# Recognizing a Helix-and-Strand Surface: A Minibinder Case Study

The target is a secreted protein/lipoprotein from *Actinoplanes*; the sequence shown may be one domain of it. The binder is a 64-residue minibinder.

Target sequence: MNGMRAVDALRPATVAAAVILTAAACTKAPATPPPAPPSPSSAAPSTDPAAAVATTEILDRYRSFRQAYDAAGLTADYKSKDVTRYLVDPAKQEVVRFLLNTHIHGAVYKGEAQSTLTLAKLDLKAKTATVSECYDATNYRLVFTKTSSPVPVPSGPRRAIIETQAKDFGGNKGWLFTKSETFRDRSC

Starting binder sequence: MKKKKKVDYEKVPEKILKKPIKIDIPEAYEEFFGRGFGSNPSKKFKKKQEKEDEEILKLDKKKK

Folding the sequences together gives this model.
């Protein structure tokens, strides 16, 4: 027990435990292991360059869409082309319809939501992907424009997982978002 | 024989803009709000959306 009565303040310097290893080096074993000959071609072994390029495009386009969609909510701008730039039906029709309904009922959003993205699935052969978003609308709420009063909505969590499907349409189109699904009962 | 037309929500007739299709606004926002930009609406809400689309198409056809 008291074999460890070396001063505790010296334990951070017990990297000098390598001293004991050097004493073993006197055994003439070939102690020159080949240096890390496997300089792994990458520190990210799961990263295919094509997958990395696709992941960047998909997530950048989703961020652009989210920024445009949430900005359009501030004015209920159902005609915003920035919102639909990377969308196809049915997703495109759904966002435009929601903004239109917000507009014709005299409501706009106020505040700002928070969004955290991961790419949950990528299949380069099938040209499909799934974006997983933790969308936090705690501070992004509807109000009536005439009164600035909150639109009455059911109480409940204002944070949800949103999964969005993407497809690579190739050519000038690239990756576009096709549909999404919201999971209210998944925490993030 | 005849294909079902999709509503072009960017070109909604003026009549719709002045007299909104009757949706219970809190229910509509519940189905979209917190569910993201797309939705997984209930069957009840989907039927309401289909009726709204039919009303828009009828009003658009009347204009023509």
């Amino acid at each position: 027990m008291n074999g460890m009565r070396a001063v505790d303040a010296l334990r951070p310097a017990t990297v000098a435990a390598a001293v004991i290893l050097t004493a073993a080096a006197c055994t003439k074993a070939p102690a020159t292991p080949p240096p890390a000959p496997p300089s792994p071609s990458s520190a990210a072994p799961s990263t295919d360059p094509a997958a990395a390029v696709a992941t960047t495009e998909i997530l950048d386009r989703y961020r652009s869409f989210r920024q445009a969609y949430d900005a359009a909510g501030l004015t209920a701008d159902y005609k915003s082309k920035d919102v639909t730039r990377y969308l196809v039906d049915p997703a495109k029709q759904e966002v435009v319809r929601f903004l239109l309904n917000t507009h014709i009922h005299g409501a706009v959003y106020k505040g700002e939501a928070q969004s955290t993205l991961t790419l949950a699935k990528l299949d380069l052969k099938a040209k499909t992907a799934t974006v997983s978003e933790c969308y936090d609308a705690t501070n992004y709420r509807l109000v009536f424009t005439k009164t600035s009063s909150p639109v009455p909505v059911p109480s409940g969590p204002r944070r949800a997982i949103i999964e969005t499907q993407a497809k690579d349409f190739g050519g000038n189109k690239g990756w576009l978002f096709t549909k999404s699904e919201t999971f209210r009962d998944r925490s993030c | 024989m005849k294909k079902k037309k999709k509503v072009d929500y960017e070109k909604v007739p003026e009549k719709i803009l002045k007299k909104p299709i009757k949706i219970d606004i809190p229910e509509a926002y519940e189905e979209f709000f917190g569910r993201g930009f797309g939705s997984n609406p209930s069957k009840k809400f989907k039927k309401k959306q289909e009726k709204e689309d039919e009303e828009i198409l009828k009003l658009d056809k009347k204009k023509k």

Every structure, contact and outcome described here was computed from modeled complexes of the two proteins; none was measured, and whether any of these designs really binds is unknown.

## The site and the starting interface

The site combined three kinds of surface on the target. Helical residues, among them Q93, V96, R97, L100, I104 and H105, formed a long face that was partly greasy and partly charged. Strand residues such as Y109, L142, T164 and S180 lay beside it, and loops supplied K79, V153, P154 and R184.

The starting binder met this surface with three groups of residues. Near its N-terminus, Y9 lay against target Q93, V96, R97 and L100 and hydrogen-bonded to R97, while E10 formed a salt bridge with target K81. In the middle, Y29 packed against target F98, T102, L142 and V151. The loop that followed placed F37 among target Y62, F65, Y69, A91, V95, T164 and S180, with backbone hydrogen bonds from its neighbors. In the last helix, binder E52 and D53 both formed salt bridges with target R97. This design was the first reference; each candidate was compared with the best design so far.

## R35E + F37I + D53A

This candidate carried three mutations: R35E and F37I in the central loop, and D53A in the last helix. It underperformed the reference in silico, and the reference stayed in place. In the reference, R35 packed on target T182 and R184, F37 filled a largely hydrophobic pocket, and D53 paired with target R97. The candidate's modeled placement was too uncertain for its new contacts to be read. A likely contribution was the loss of the negative charge facing R97, but the three mutations cannot be separated.

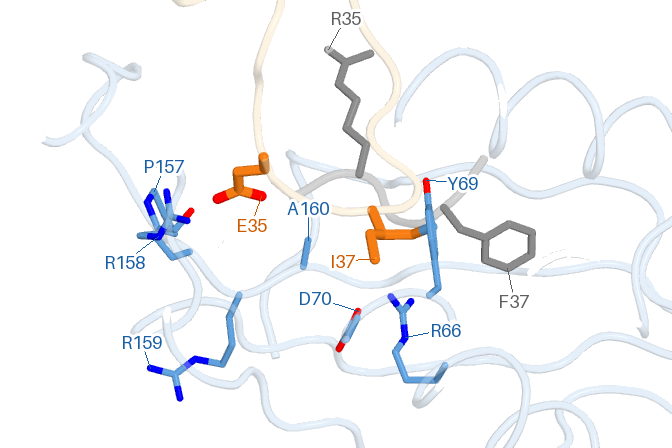
Binder mutations F37I and R35E, with the old side chains in gray, the new ones in orange and target residues, including R66, Y69 and R158, in blue. In every panel, a dashed line is a polar contact in that particular model; some don't hold up in repeat predictions, and the text doesn't count them.

## E30M

E30M replaced a charged side chain in the binder's second helix with a hydrophobic one. The candidate was predicted to bind about as well as the reference, so it was not carried forward. E30 had packed on target P154 and made a backbone hydrogen bond to R184. M30 kept only light contact with V153 and P154. Because this mutation stood alone, it suggests that the glutamate's charge was not essential here, at least in the starting design.

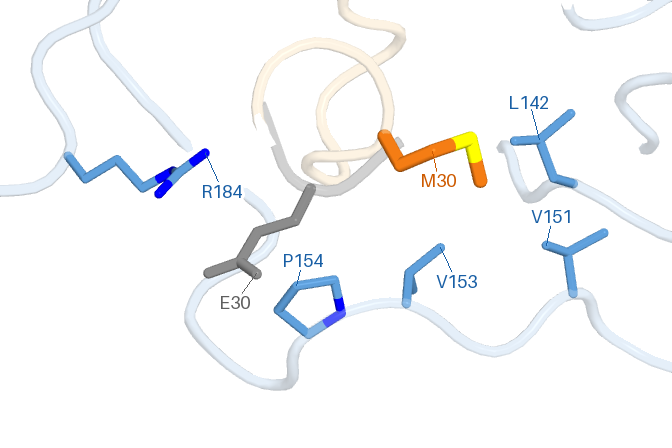
Binder mutation E30M beside target V153, P154 and R184.

## E10L

E10L exchanged an acid for a hydrophobic residue in the N-terminal loop. Predicted binding was essentially unchanged, and the reference was kept. The salt bridge from E10 to target K81 disappeared, while L10 packed on target Y78, K79 and V96. Greasy contact may have made up for the lost charge pairing, although the binder also shifted its pose, with contacts changing elsewhere.

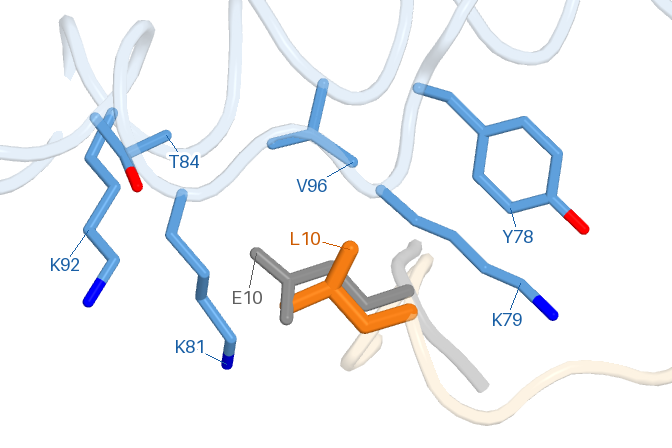
Binder mutation E10L near target Y78, K79, K81 and V96.

## R35Y + G36L + G38K

Here three neighboring loop residues changed: R35Y, G36L and G38K. The candidate came out behind in the prediction and was set aside. In the reference, the backbones of R35 and G36 hydrogen-bonded to target T182, and that of G38 to S180. No dependable placement emerged for the new side chains. Replacing two glycines with much larger residues probably crowded a loop that ran close to the target, but the share of each mutation is unknown.

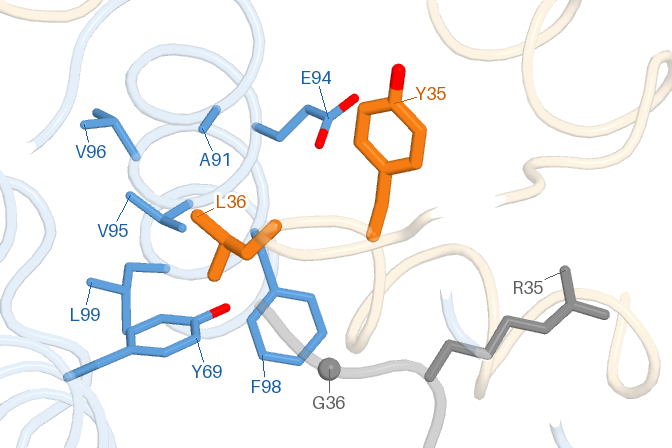
Binder mutations R35Y and G36L, laid onto the earlier design's pose, near target Y69, E94 and V95.

## I23L + Y29E + E30D

I23L lay in the loop before the second helix, and Y29E and E30D sat within that helix. Together they left the prediction level with the reference, which was retained. L23 packed on target H105, where I23 had made only slight contact. Y29 gave up its contacts with target F98, T102, L142 and V151, and E29 packed on V153 instead. D30 kept the backbone hydrogen bond to R184 but no longer packed on P154. The improved contact at position 23 may have offset the loss of aromatic packing; the contacts alone do not settle it.

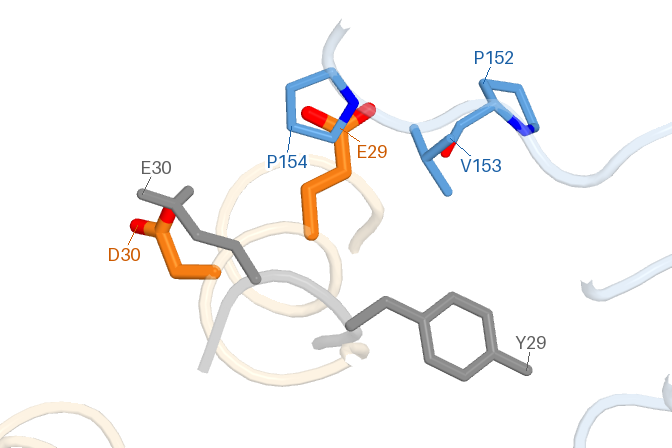
Binder mutations Y29E and E30D near target P152, V153 and P154, with the old binder laid onto the new pose.

## Y9F + E10D + L17Y

This candidate combined Y9F and E10D in the N-terminal loop with L17Y in the first helix. It was neither a better nor a poorer predicted binder than the reference, which remained unchanged. F9 held the packing on target Q93, V96, R97 and L100 but lost the hydrogen bond to R97. D10 paired with target K92 in place of K81, and Y17 packed on L100 and I104, which L17 had only grazed. Keeping an aromatic ring at position 9 plausibly preserved most of that contact, though the pose shifted as well.

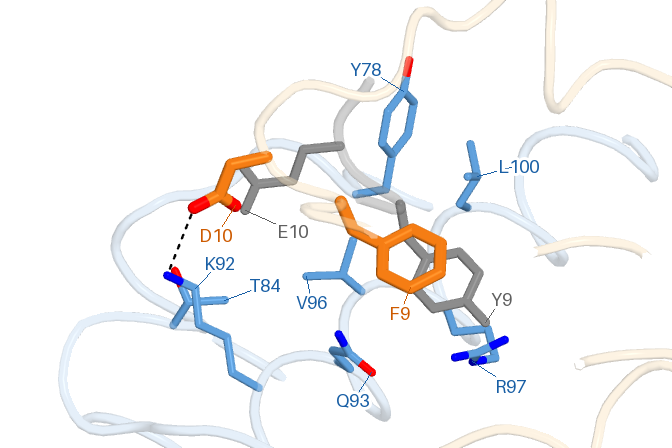
Binder mutations Y9F and E10D near target K92, Q93, V96, R97 and L100.

## Y9L + L17A + D53Q

Y9L and L17A altered the N-terminal half of the binder, and D53Q altered the last helix. Predicted binding was weaker, and the reference stood. Y9 had contributed both packing and a hydrogen bond at target R97, and D53 a salt bridge to the same residue; L17 had made only light contact. The new contacts could not be read reliably. Glutamine is uncharged, so it could not replace the aspartate's charge pairing, a plausible part of the deficit in a candidate that also lost an aromatic ring.

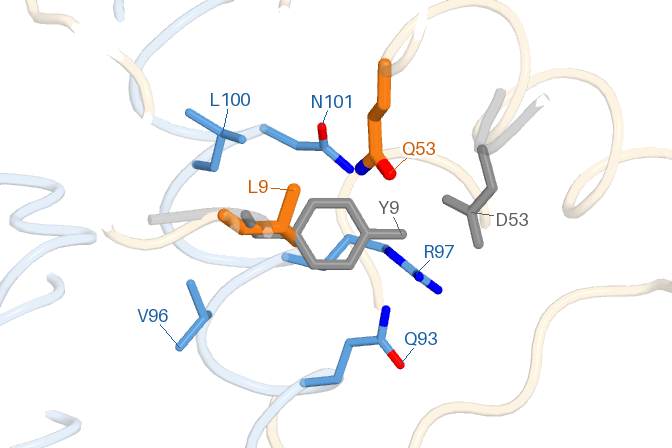
Binder mutations Y9L and D53Q near target Q93, V96, R97 and L100.

## E10D + E30Q

E10D kept the negative charge on a shorter side chain, while E30Q removed a charge in the second helix. The pair was predicted to bind worse than the reference and was not adopted. E10 had bridged to target K81, and E30 had packed on P154 and hydrogen-bonded through its backbone to R184. The modeled pose was too unsure to show what replaced these contacts. Since other changes at both positions had been tolerated, the contacts offer no clear explanation.

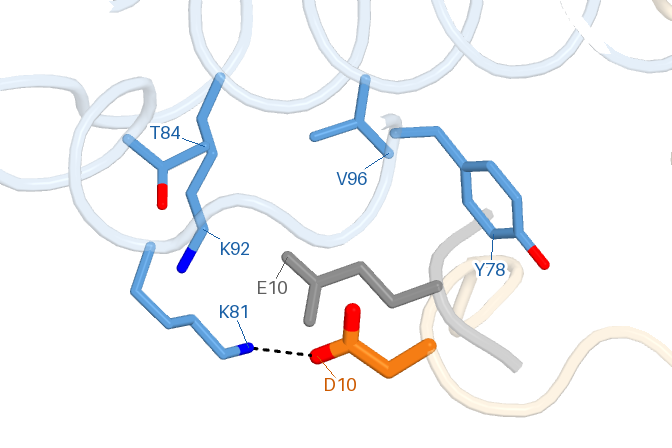
Binder mutation E10D near target Y78, K81 and K92.

## K18R

K18R exchanged one positively charged residue for another in the first helix. It outperformed the reference in silico by a large margin and became the new reference. K18 had made no steady contact with the target. R18 packed on target I104 and its side chain hydrogen-bonded to that residue's backbone. Nearby, binder E14 gained packing and a hydrogen bond at H103. Arginine's larger, more versatile hydrogen-bonding group probably suited this spot better than lysine's, and as a lone mutation K18R can be credited with the predicted gain.

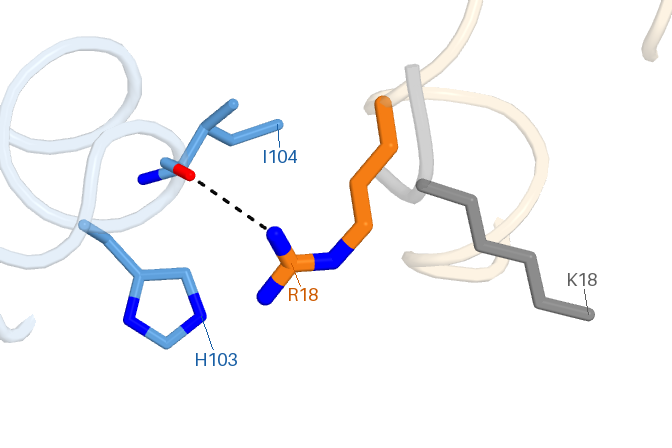
Binder mutation K18R beside target H103 and I104.

## E10D + L17M

Built on the K18R design, this candidate added E10D and L17M. It was a poorer predicted binder, and the reference was unchanged. D10 kept the salt bridge to target K81 but lost the packing on K79. M17 lost steady contact with the target, where L17 had packed on Y78 and L100. The pose also moved, and binder E14 lost its contacts with H103. Shortening the acid may have cost packing, but the two mutations were not tested apart.

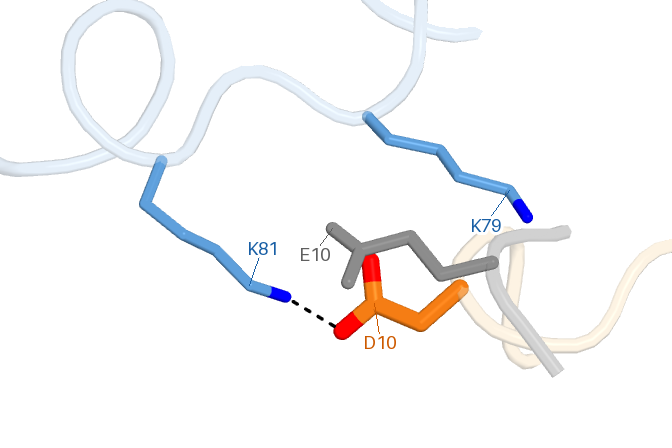
Binder mutation E10D near target K79 and K81.

## F37L + S39Y

F37L and S39Y both fell in the central loop. The candidate matched the reference in the prediction without passing it, so neither mutation was kept. F37 had packed on target F65, Y69, A91, V95, T164 and S180; L37 retained only Y69. Y39, like S39, made slight contact with E94 and T182. So large a loss of packing would suggest weaker predicted binding, and the contacts do not fully explain why none appeared. A new salt bridge from binder K46 to target E94 may have compensated in part.

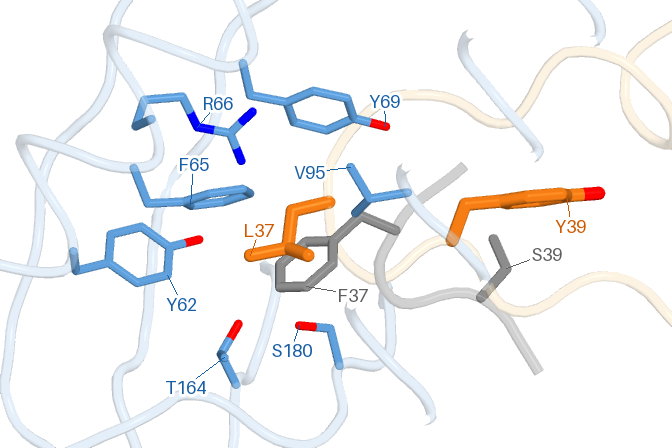
Binder mutations F37L and S39Y near target F65, Y69, V95 and S180.

## R18E + Y29R + S39T

R18E reversed a charge in the first helix, Y29R placed a positive charge in the second, and S39T made a small change in the loop. The candidate fell far behind the reference in the prediction and was rejected. R18 had held target I104 by packing and a hydrogen bond, whereas Y29 and S39 had touched the target only lightly. No reliable pose was available for the new residues. The loss of the arginine's contacts is a reasonable suspect, though the joint test cannot prove it.

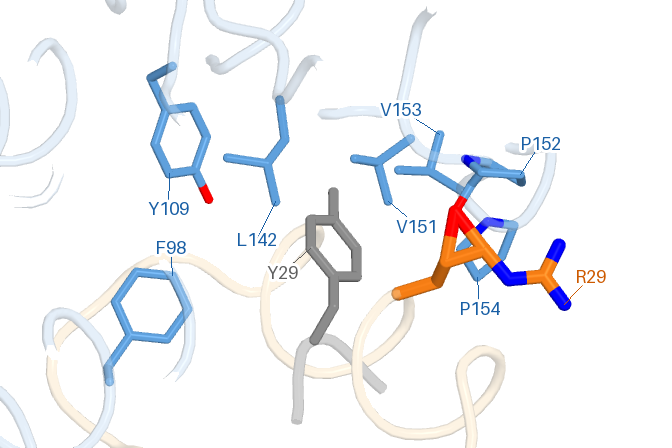
Binder mutation Y29R near target F98, L142, V151 and V153.

## P20A + P26A + F32Y

Two prolines at helix positions became alanine, P20A and P26A, and F32Y added a hydroxyl group to an aromatic ring in the loop. This candidate came out ahead in the prediction and replaced the reference. A20, like P20, had no steady target contact, and A26 only brushed P152 and P154. Y32 packed on target E94 and F98, where F32 had made slight contact with F98 alone. Tyrosine's added polarity may have suited a spot that joins a charged and an aromatic residue. Alanine also fits helices better than proline generally does, so the gain cannot be assigned to one mutation.

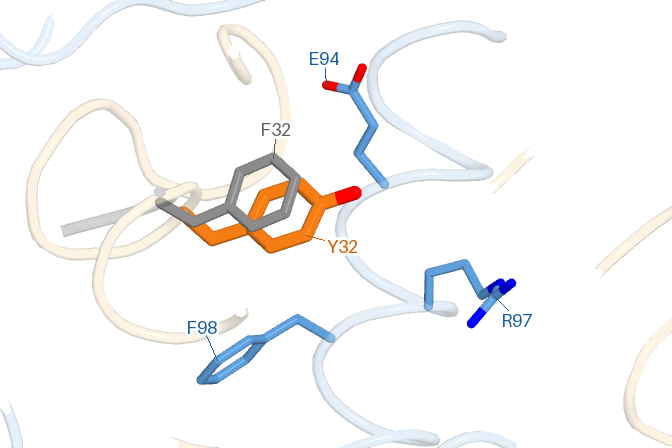
Binder mutation F32Y near target E94, R97 and F98.

## I23Y + E30D

I23Y introduced a bulky aromatic residue before the second helix, and E30D shortened an acid within it. Predicted binding was weaker than the reference's, which was therefore retained. I23 had made backbone hydrogen bonds to target N101 and H105; Y23 packed on H105 without them. D30 kept the salt bridge to R184 but lost the packing on P154. The larger side chain at position 23 may have disturbed the backbone contacts, although E30D could also have contributed.

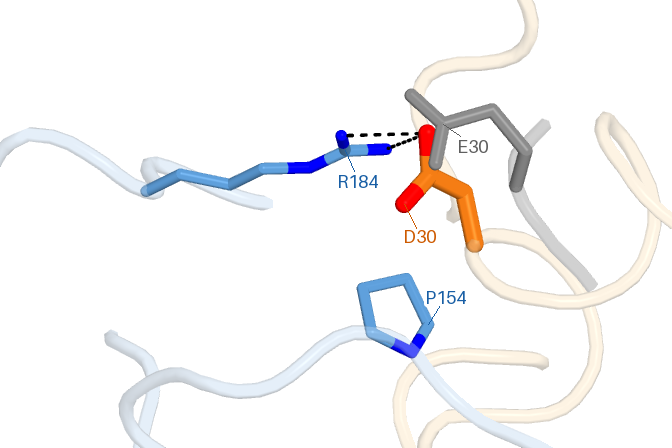
Binder mutation E30D near target P154 and R184.

## D24P + F33S

D24P changed the residue just before the second helix, and F33S replaced a large aromatic residue in the loop with a small polar one. The candidate was predicted to bind better than the reference and took its place. P24 touched target N101 and H105 as lightly as D24 had. F33 had only skimmed Y69 and T182, whereas S33 packed on Y69 and made a backbone hydrogen bond to it. The side chain of R35 also gained hydrogen bonds to the backbones of P154 and S155. A smaller residue may have let the loop sit more favorably, but D24P's share remains unknown.

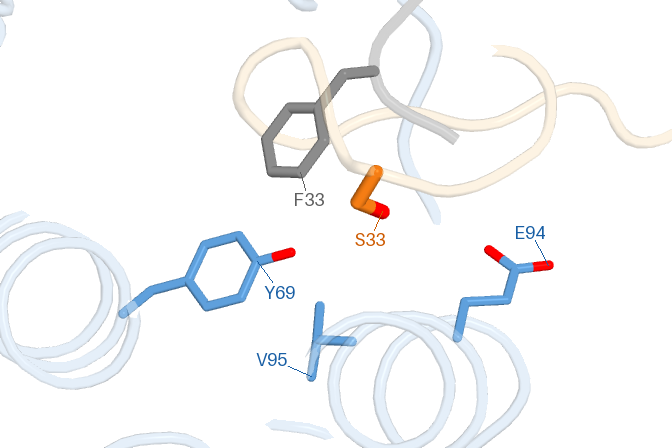
Binder mutation F33S near target Y69, E94 and V95, with the old binder laid onto the new pose.

## The final design

The last reference was the overall best: the starting binder with K18R, P20A, D24P, P26A, F32Y and F33S. Its predicted binding was far stronger than that of the starting design.

Final binder sequence: MKKKKKVDYEKVPEKILRKAIKIPIAEAYEEYSGRGFGSNPSKKFKKKQEKEDEEILKLDKKKK

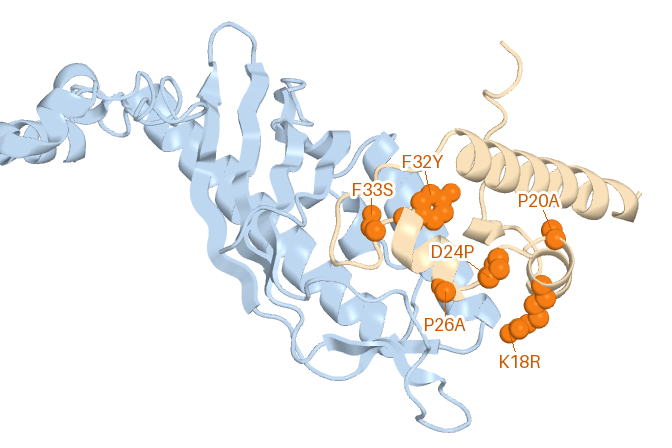
The whole final complex, with the target in pale blue, the binder in pale orange and the side chains that differ from the starting design as orange spheres.

## What this target wants from a binder

The predictions favor arginine at binder position 18, where it can reach target I104. This is the clearest lesson, because K18R was tested alone; glutamate there appeared only in a candidate that fared far worse alongside other mutations.

Around target R97, they favor an aromatic residue at position 9 and acids at positions 52 and 53. Phenylalanine at 9 was tolerated in company, while leucine at 9 and uncharged residues at 53 appeared only in weaker predicted binders, always with other changes. Position 10 was more flexible: glutamate pairs with K81, yet leucine did equally well.

In the central loop, position 37 calls for a hydrophobic side chain, and phenylalanine fills the pocket most fully, although leucine held level in one combination. Tyrosine at 32 and serine at 33 are favored, each with the doubt that it arrived with partners. Small glycines at 36 and 38 and arginine at 35 look worth keeping, since their replacements, made only in groups, came out behind.

Position 30 lies near target P154 and R184. Glutamate serves both, but methionine alone matched it, so an acid there is useful rather than required. What the predictions advise against is bulk in the tight loop and the loss of acids facing R97.